Engineer: The target is the periplasmic divalent cation tolerance protein from Phormidesmis priestleyi: MNESNLESNLNNERASSAYCIVMTTASTEAEADKIAAALVEAQLAACVNSFAIKSVYTWQGSLQREAEWQLVIKTRCDCFEAVSTKICSLHSYETPEVIALPIQAGAADYLSWLGAQVLAS

The starting design is a 92-residue minibinder: SRGEELVEEIVEKMKEKGVKPRMISQLALAMEKLVVAPSMEEFRRLAGKLGALDEELAERLREKMEGFESDDPEEQREMAEELLEIVKEALQ

Structure prediction before any mutation:
């Protein structure tokens, strides 16, 4: 029992440092779908979720409020540069949001599946 | 500069057309970079970015730059301005 729990905790810590969520936004649902499909087809992501969001920010001294689409990209952390390069090559934005959040923990079977889908080198 | 004035005019036209603010600000950034440091790489990047708004416009830009090969800064500046004029007219 205790040894199994310890091994599970150690595996989760290693798995979480190996796997990342990459976040980016898109102007339209069509653009979000295009980016998501490209990442999955290139085996740079196991899965991409997207959903409508409201964005608030300042531009030219004025507060902007607009709808965008948030992408949540499940991948390996060591793929970040490749994922970022692919996003920027497809993105209509000159300087898109591209940030990585390490997955601190995940269910073992799910993380195993995630790793099996991300085969880009 | 003339390039800077064109960017301002294009931004205003995009606002009038109801283009989303993030798209306007990001396109403005791309156009500003093109004005400051024109190059074939930047011309192609602008065409790609504009394709999100209008694929036909993107093709018009690609056709205008077809065969352009110059390291002369004045010729590069002139190409940048010609591309921005096409964008401005397309937004009429």
């Amino acid at each position: 029992m205790n040894e199994s729990n310890l091994e599970s905790n150690l595996n989760n810590e290693r798995a979480s440092s190996a796997y990342c969520i990459v976040m980016t936004t898109a102007s339209t649902e069509a653009e979000a779908d295009k980016i998501a499909a490209a990442l999955v087809e290139a085996q740079l992501a196991a899965c991409v979720n997207s959903f409508a969001i409201k964005s608030v920010y300042t531009w030219q001294g004025s507060l902007q409020r607009e709808a965008e689409w948030q992408l949540v990209i499940k991948t390996r952390c060591d793929c970040f540069e490749a994922v970022s390069t692919k996003i920027c090559s497809l993105h209509s934005y000159e300087t898109p949001e591209v940030i990585a959040l390490p997955i601190q923990a995940g269910a073992a079977d799910y993380l195993s599946w995630l790793g099996a889908q991300v085969l880009a080198s | 500069s003339r390039g800077e004035e064109l960017v301002e005019e294009i931004v205003e036209k995009m606002k009038e057309k109801g283009v989303k603010p993030r798209m306007i600000s990001q396109l403005a950034l791309a156009m500003e970079k093109l004005v400051v440091a024109p190059s074939m790489e930047e011309f192609r990047r602008l065409a790609g970015k504009l394709g999100a708004l209008d694929e036909e416009l993107a093709e018009r830009l690609r056709e205008k730059m077809e065969g352009f090969e110059s390291d002369d800064p004045e010729e590069q500046r002139e190409m940048a301005e010609e591309l921005l004029e096409i964008v401005k007219e397309a937004l009429q």

How does it sit?

Analyst: Binder helix 2 runs from the target's strand residues Y57, W59 and E66 to its loop around Y93 and E94. Helix 3 also reaches that loop, where the binder's K33 and R45 form salt bridges with E94. All structures and outcomes here are predictions, untested by experiment.

Engineer: The first variant mutates the binder with K20L, L29V and R45E. K20 hydrogen-bonds to the backbone of target S27 and A67, while L29 and R45 meet target E94. If built, would it beat the starting design?

Analyst: Probably not; it would fall far short, with no reliable pose. Leucine's side chain cannot hydrogen-bond, and E45 would likely repel the target's E94.

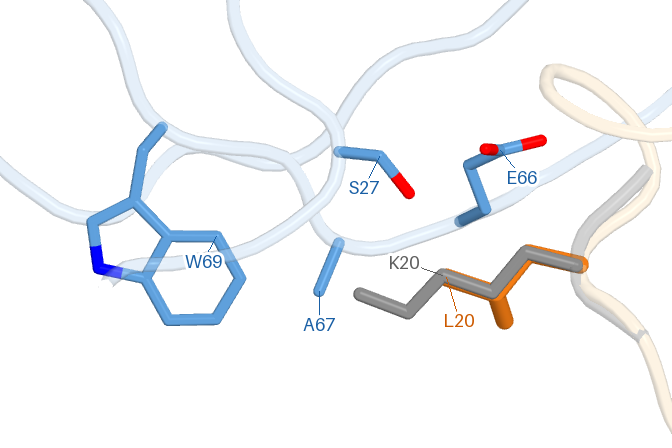
K20L overlaid on the earlier pose near target S27 and A67, with the old side chain gray, the new orange and target residues blue. Each close-up shows one of several predicted models, with close polar atoms joined by dashes; the text counts only contacts that most of the models share.

Engineer: Take P21V, S25A, A28E and K49V. On the target, P21 touches Q64 and E66, S25 meets W59, A28 grazes it, and K49 bonds to the H91 and Y93 backbone. Does binding rise?

Analyst: No, predicted binding falls sharply, and the placement is uncertain. Losing K49's hydrogen bonds may contribute, but the mutations cannot be separated.

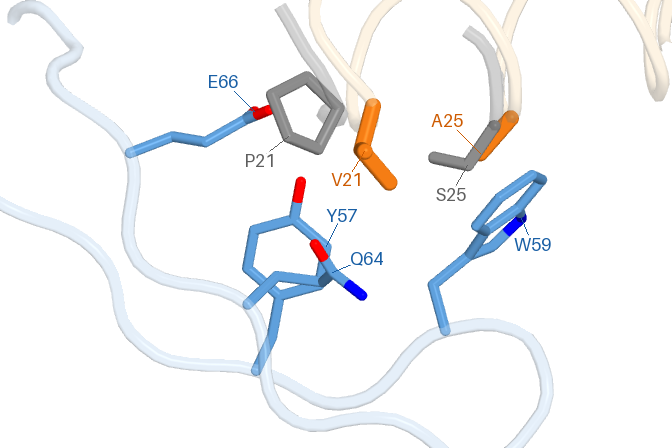
P21V and S25A near target W59, Q64 and E66.

Engineer: Could V11L, L29K, A30L and K33A give a tighter hold? V11 brushes target W59, and the rest contact target E94.

Analyst: No, the predicted hold is far looser, without a dependable pose. K33A removes a salt bridge, which the lysine at 29 apparently cannot make up for.

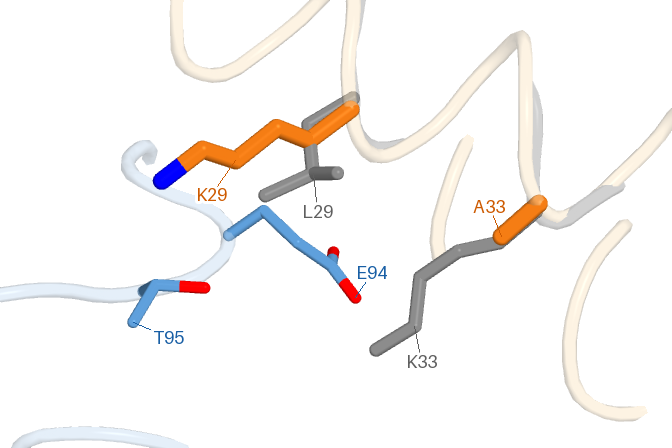
L29K and K33A overlaid on the earlier pose near target E94 and T95.

Engineer: Do R22K, K33E and K49D strengthen or weaken the complex? R22 pairs with target E68, K33 with E94, and K49 bonds to the neighboring loop backbone.

Analyst: They greatly weaken the modelled complex, leaving its arrangement uncertain. The new acids probably repel E94, and aspartate cannot donate lysine's hydrogen bonds.

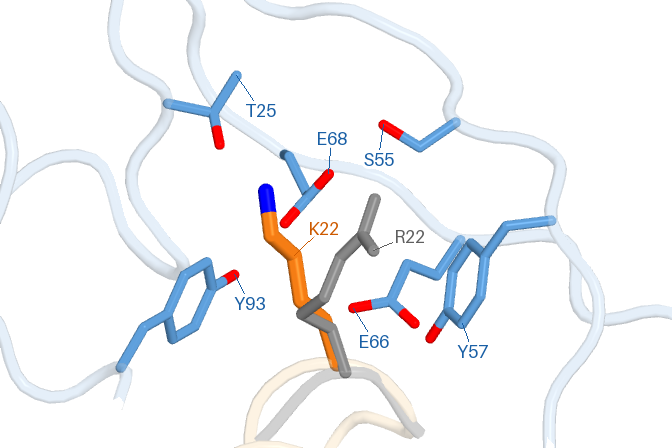
R22K overlaid on the earlier pose near target Y57, E68 and Y93.

Engineer: How does a variant with Q26Y, A30L and R45E fare? Q26 bonds to the backbone of target E94 and T95; A30 and R45 contact E94.

Analyst: Far worse in the prediction, with no trustworthy pose. Charge reversal at 45 is again suspect, and the bulkier side chains may crowd the target's loop.

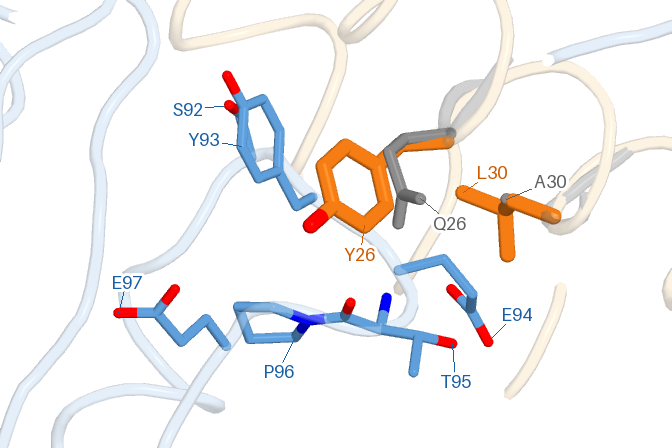
Q26Y and A30L overlaid on the earlier pose near target Y93, E94 and T95.

Engineer: Would Q26Y, L29K and Q76L beat the starting design? Q26 and L29 lie against the target's E94 loop, while Q76 has no lasting contact.

Analyst: Probably not; it would fall well short, and no clear pose emerges. Tyrosine may fit the loop less well than glutamine's slim amide, though that is not isolated.

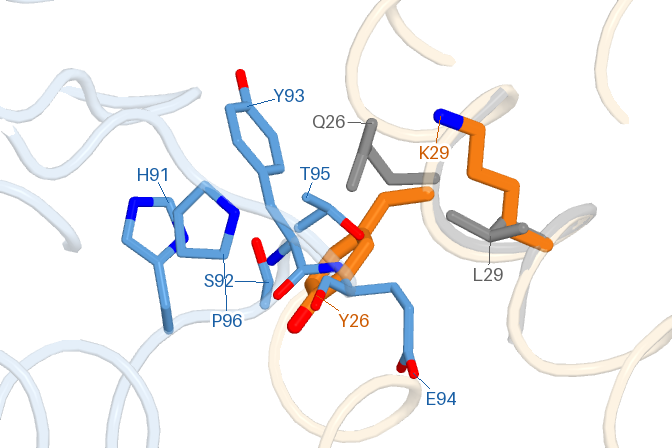
Q26Y and L29K overlaid on the earlier pose near target Y93, E94 and T95.

Engineer: Consider I24Q, S25A, K49R and A52M. I24 and S25 rest against target W59, K49 bonds to the H91 and Y93 backbone, and A52 skims S92. Does binding rise?

Analyst: Yes, predicted binding rises, making this the best design so far. Q24 adds a hydrogen bond to W59, and A25 still touches that ring. R49 keeps the backbone bonds and adds a salt bridge with E94, while M52 reaches target L90, H91 and S92. Arginine's branched tip and methionine's length plausibly suit this loop, though the credit is shared.

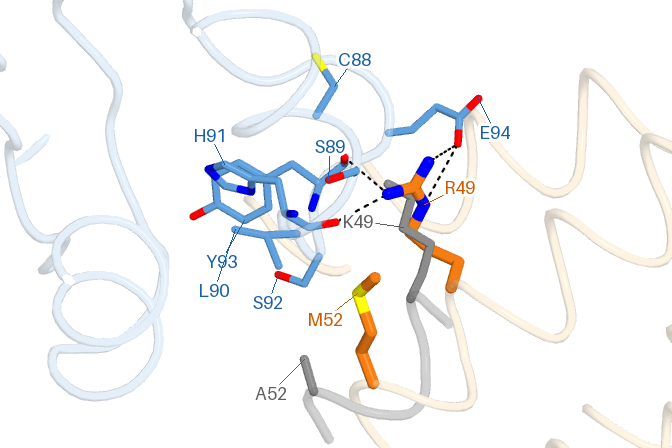
K49R and A52M near target L90, H91, S92 and E94.

Engineer: Building on that, could R22K, M23L, Q24I and R49K tighten the hold? On the target, R22 pairs with E68, M23 touches Y93, Q24 bonds to W59 and R49 pairs with E94.

Analyst: No, the predicted hold is looser. K22 and L23 preserve their contacts, but I24 loses the hydrogen bond, and K49 loses the salt bridge and its packing against target S92 and Y93. Those reversions are the likelier cause.

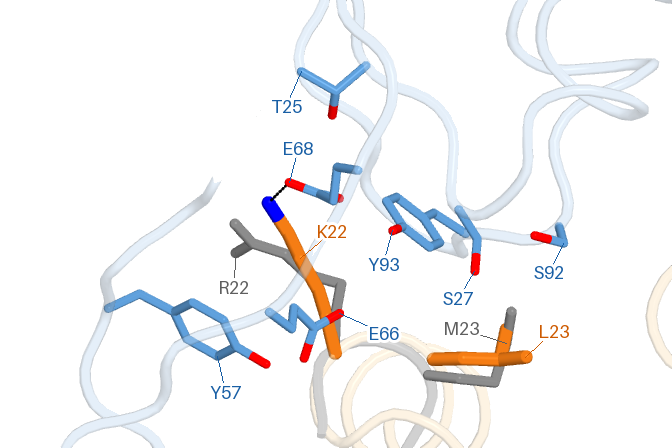
R22K and M23L near target Y57, E68 and Y93.

Engineer: Do P38E, E59R and E66K strengthen or weaken the complex? None of these binder positions steadily touches the target.

Analyst: They strengthen the modelled complex and carry forward. They still make no steady contact, but binder R49 now also bonds to target C88's backbone and lies against E94. However, binder M52 leaves L90, and binder E42 sits near the like-charged E94. Any benefit is presumably indirect.

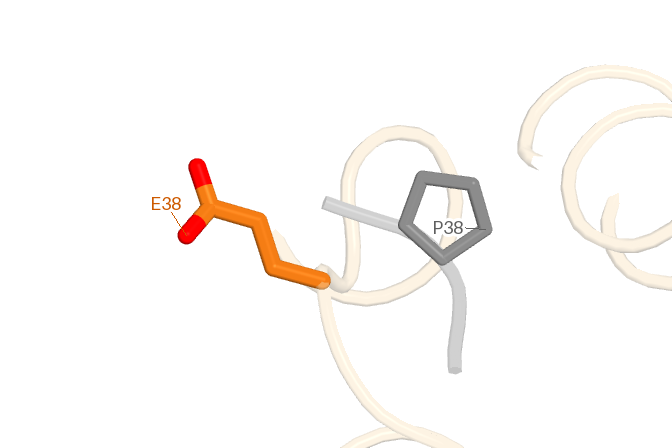
P38E, with the old binder overlaid on the new pose and no target residue close enough to draw.

Engineer: How do P21W, A25I and R49K fare against the best design so far? P21 touches target Q64, A25 touches W59, and R49 grips the loop from C88 to E94.

Analyst: Far worse, by prediction, with no settled pose. Lysine may again sacrifice arginine's contacts, and the larger residues may crowd the target's strands.

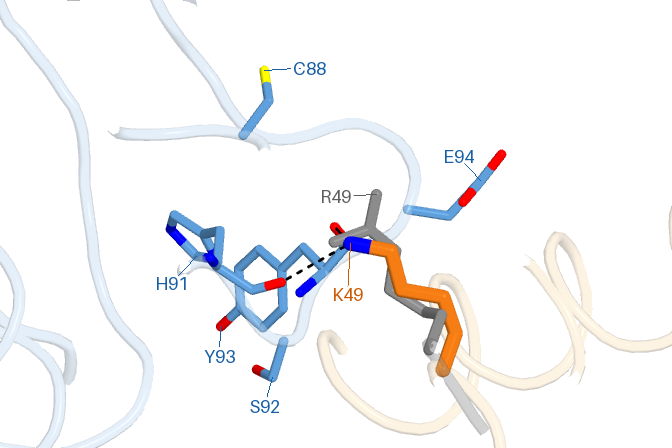
R49K near target C88, H91, Y93 and E94.

Engineer: If built, would a variant with K33R, R45Q and R49M beat the best design so far? Each old residue forms a salt bridge with target E94.

Analyst: Probably not; it would fall far short. R33 keeps its bridge and adds a hydrogen bond to target T95, but Q45 loses steady contact, and M49 merely rests against Y93 and E94. Losing helix 3's charges and backbone bonds probably outweighs that addition.

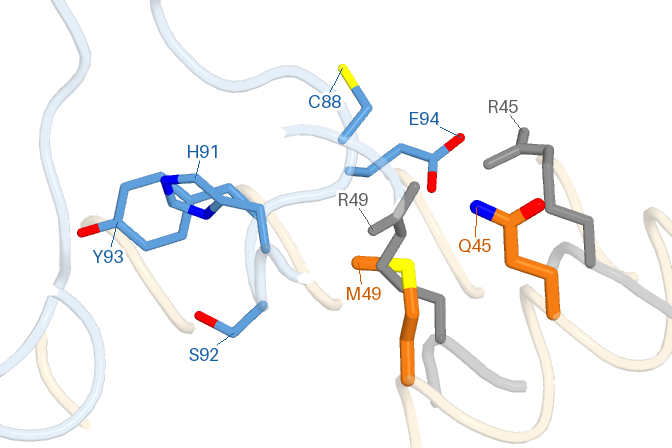
R49M and R45Q near target H91, Y93 and E94.

Engineer: Does binding rise after K15R, R22E, L29E and A30F? K15 bonds to target Q60, R22 pairs with E68, and L29 and A30 flank E94.

Analyst: No, predicted binding drops steeply, without a credible pose. The new glutamates would face the target's E68 and E94, so repulsion is a likely cause.

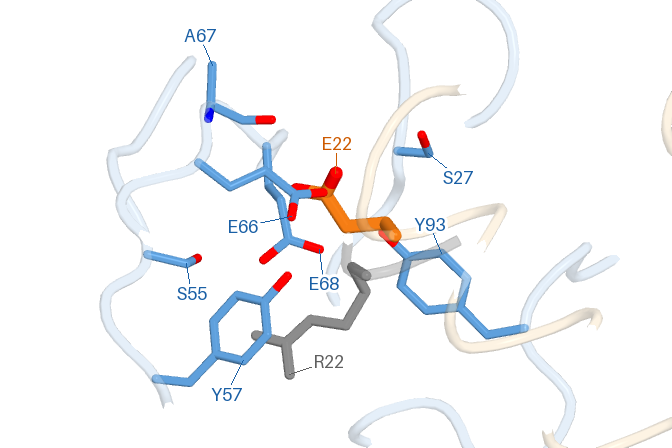
R22E overlaid on the earlier pose near target Y57, E66 and E68.

Engineer: Could K20P, R22K and Q26Y give a tighter hold? K20 bonds to the target backbone at S27 and A67, R22 pairs with E68, and Q26 bonds to the E94 and T95 backbone.

Analyst: No, a much looser one is predicted. K22 keeps its salt bridge, but P20 loses its hydrogen bonds and only grazes target E66, while Y26 keeps the T95 bond and loses that to E94. The missing backbone bonds probably matter.

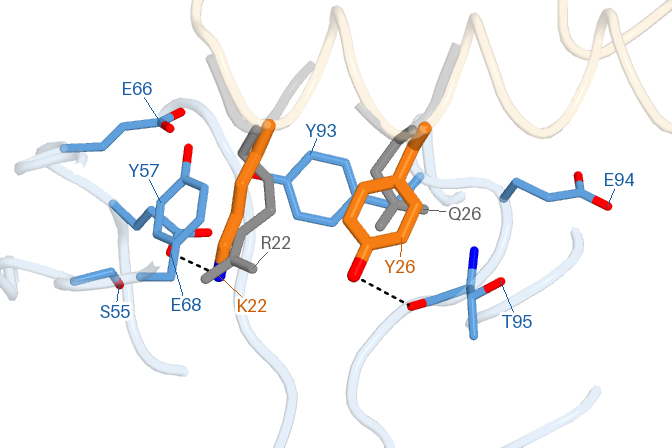
R22K and Q26Y near target E68, Y93, E94 and T95.

Engineer: Do L27T, V35I and V36K strengthen or weaken the complex? All lie in binder helix 2, without lasting target contact.

Analyst: They strengthen it in the prediction, giving a new best design so far. The new residues make no steady contact either, and binder R49 loses its bond to target Y93's backbone. The contacts don't explain this gain.

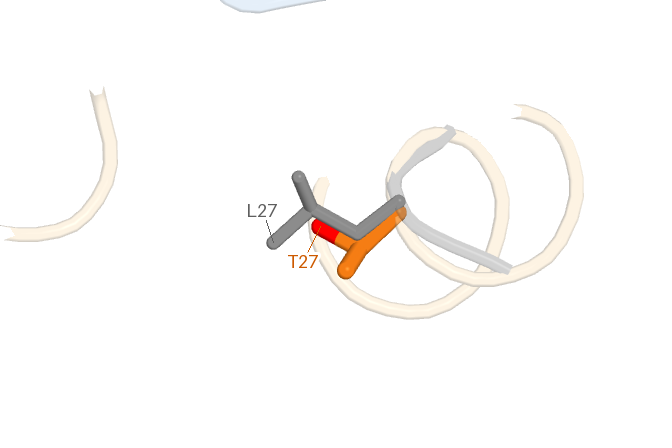
L27T, with no target residue close enough to draw.

Engineer: How do R22E, L29W and K33Y fare against that design? R22 pairs with target E68, while L29 and K33 meet E94.

Analyst: Far worse in the prediction, with the placement unresolved. Removing positive partners for the target's acids is the probable cost, perhaps compounded by aromatic bulk.

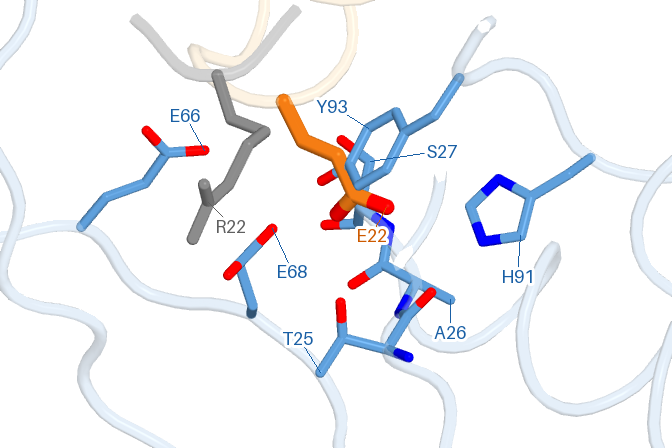
R22E overlaid on the earlier pose near target E66, E68 and Y93.

Engineer: Would P21A, R22W and A30V beat the best design so far? On the target, P21 touches Q64, A30 touches E94, and R22 pairs with E68 while its backbone bonds to Y57 and E66.

Analyst: Probably not; it would fall well short. A21 adds contacts with Y57, W59 and E66, and V30 still meets E94. W22 lies against Y57 and Y93 but loses the E68 bridge and E66 bond, suggesting that aromatic packing cannot replace the charge.

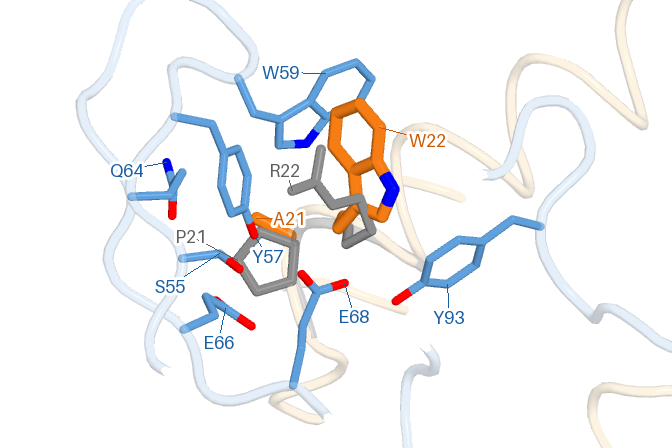
R22W and P21A near target Y57, W59, E66 and E68.

Engineer: Does binding rise with P21W, Q24M and R45H? P21 touches target Q64, Q24 bonds to W59, and R45 pairs with E94.

Analyst: No, predicted binding falls sharply. W21 gains contact with W59 and hydrogen bonds to Q64 and E66. However, M24 loses its bond to W59, and the mostly neutral H45 offers E94 only a hydrogen bond. Those losses plausibly dominate.

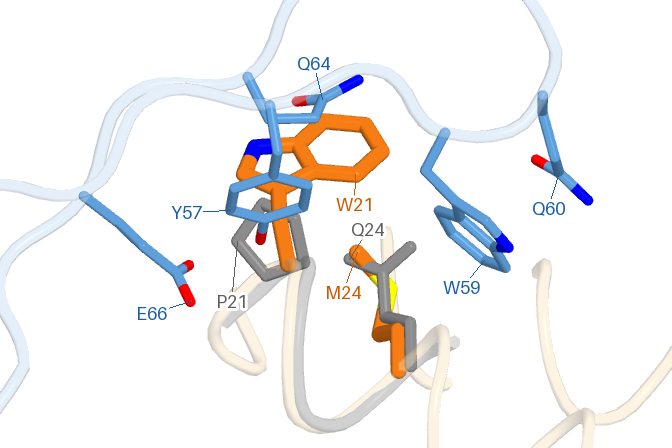
P21W and Q24M near target W59, Q64 and E66.

Engineer: Which design is best overall?

Analyst: The one combining I24Q, S25A, K49R and A52M with P38E, E59R, E66K, L27T, V35I and V36K. Its interface is confidently modelled and predicted to be far better than the start's: SRGEELVEEIVEKMKEKGVKPRMQAQTALAMEKLIKAESMEEFRRLAGRLGMLDEELARRLREKMKGFESDDPEEQREMAEELLEIVKEALQ

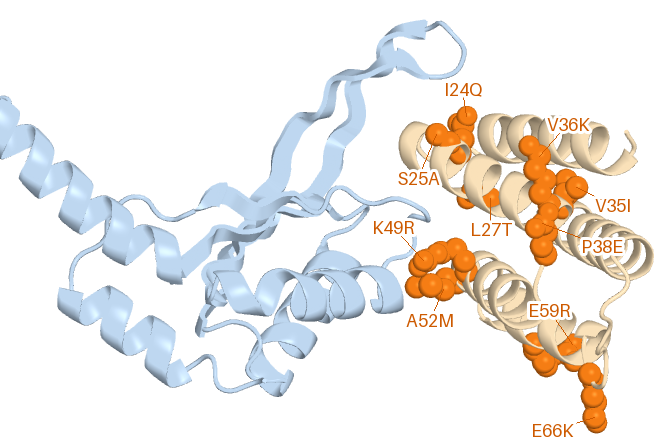
The final complex, with the target pale blue, the binder pale orange and side chains that differ from the start as orange spheres.

Engineer: What does this target want from a binder?

Analyst: The predictions favor positive charge facing its acids: binder R22 for E68, and K33, R45 and R49 for E94. They also favor hydrogen-bond donors for its exposed backbone, at binder K20, Q26 and R49. Target W59 appears suited by glutamine at binder 24 and a small residue at 25, while methionine at 52 covers target H91 and S92.

They disfavor acids facing E68 or E94, uncharged replacements for the salt bridges, and added bulk at binder 21, 26 or 30. Because mutations always come in groups, each single-position preference remains an inference.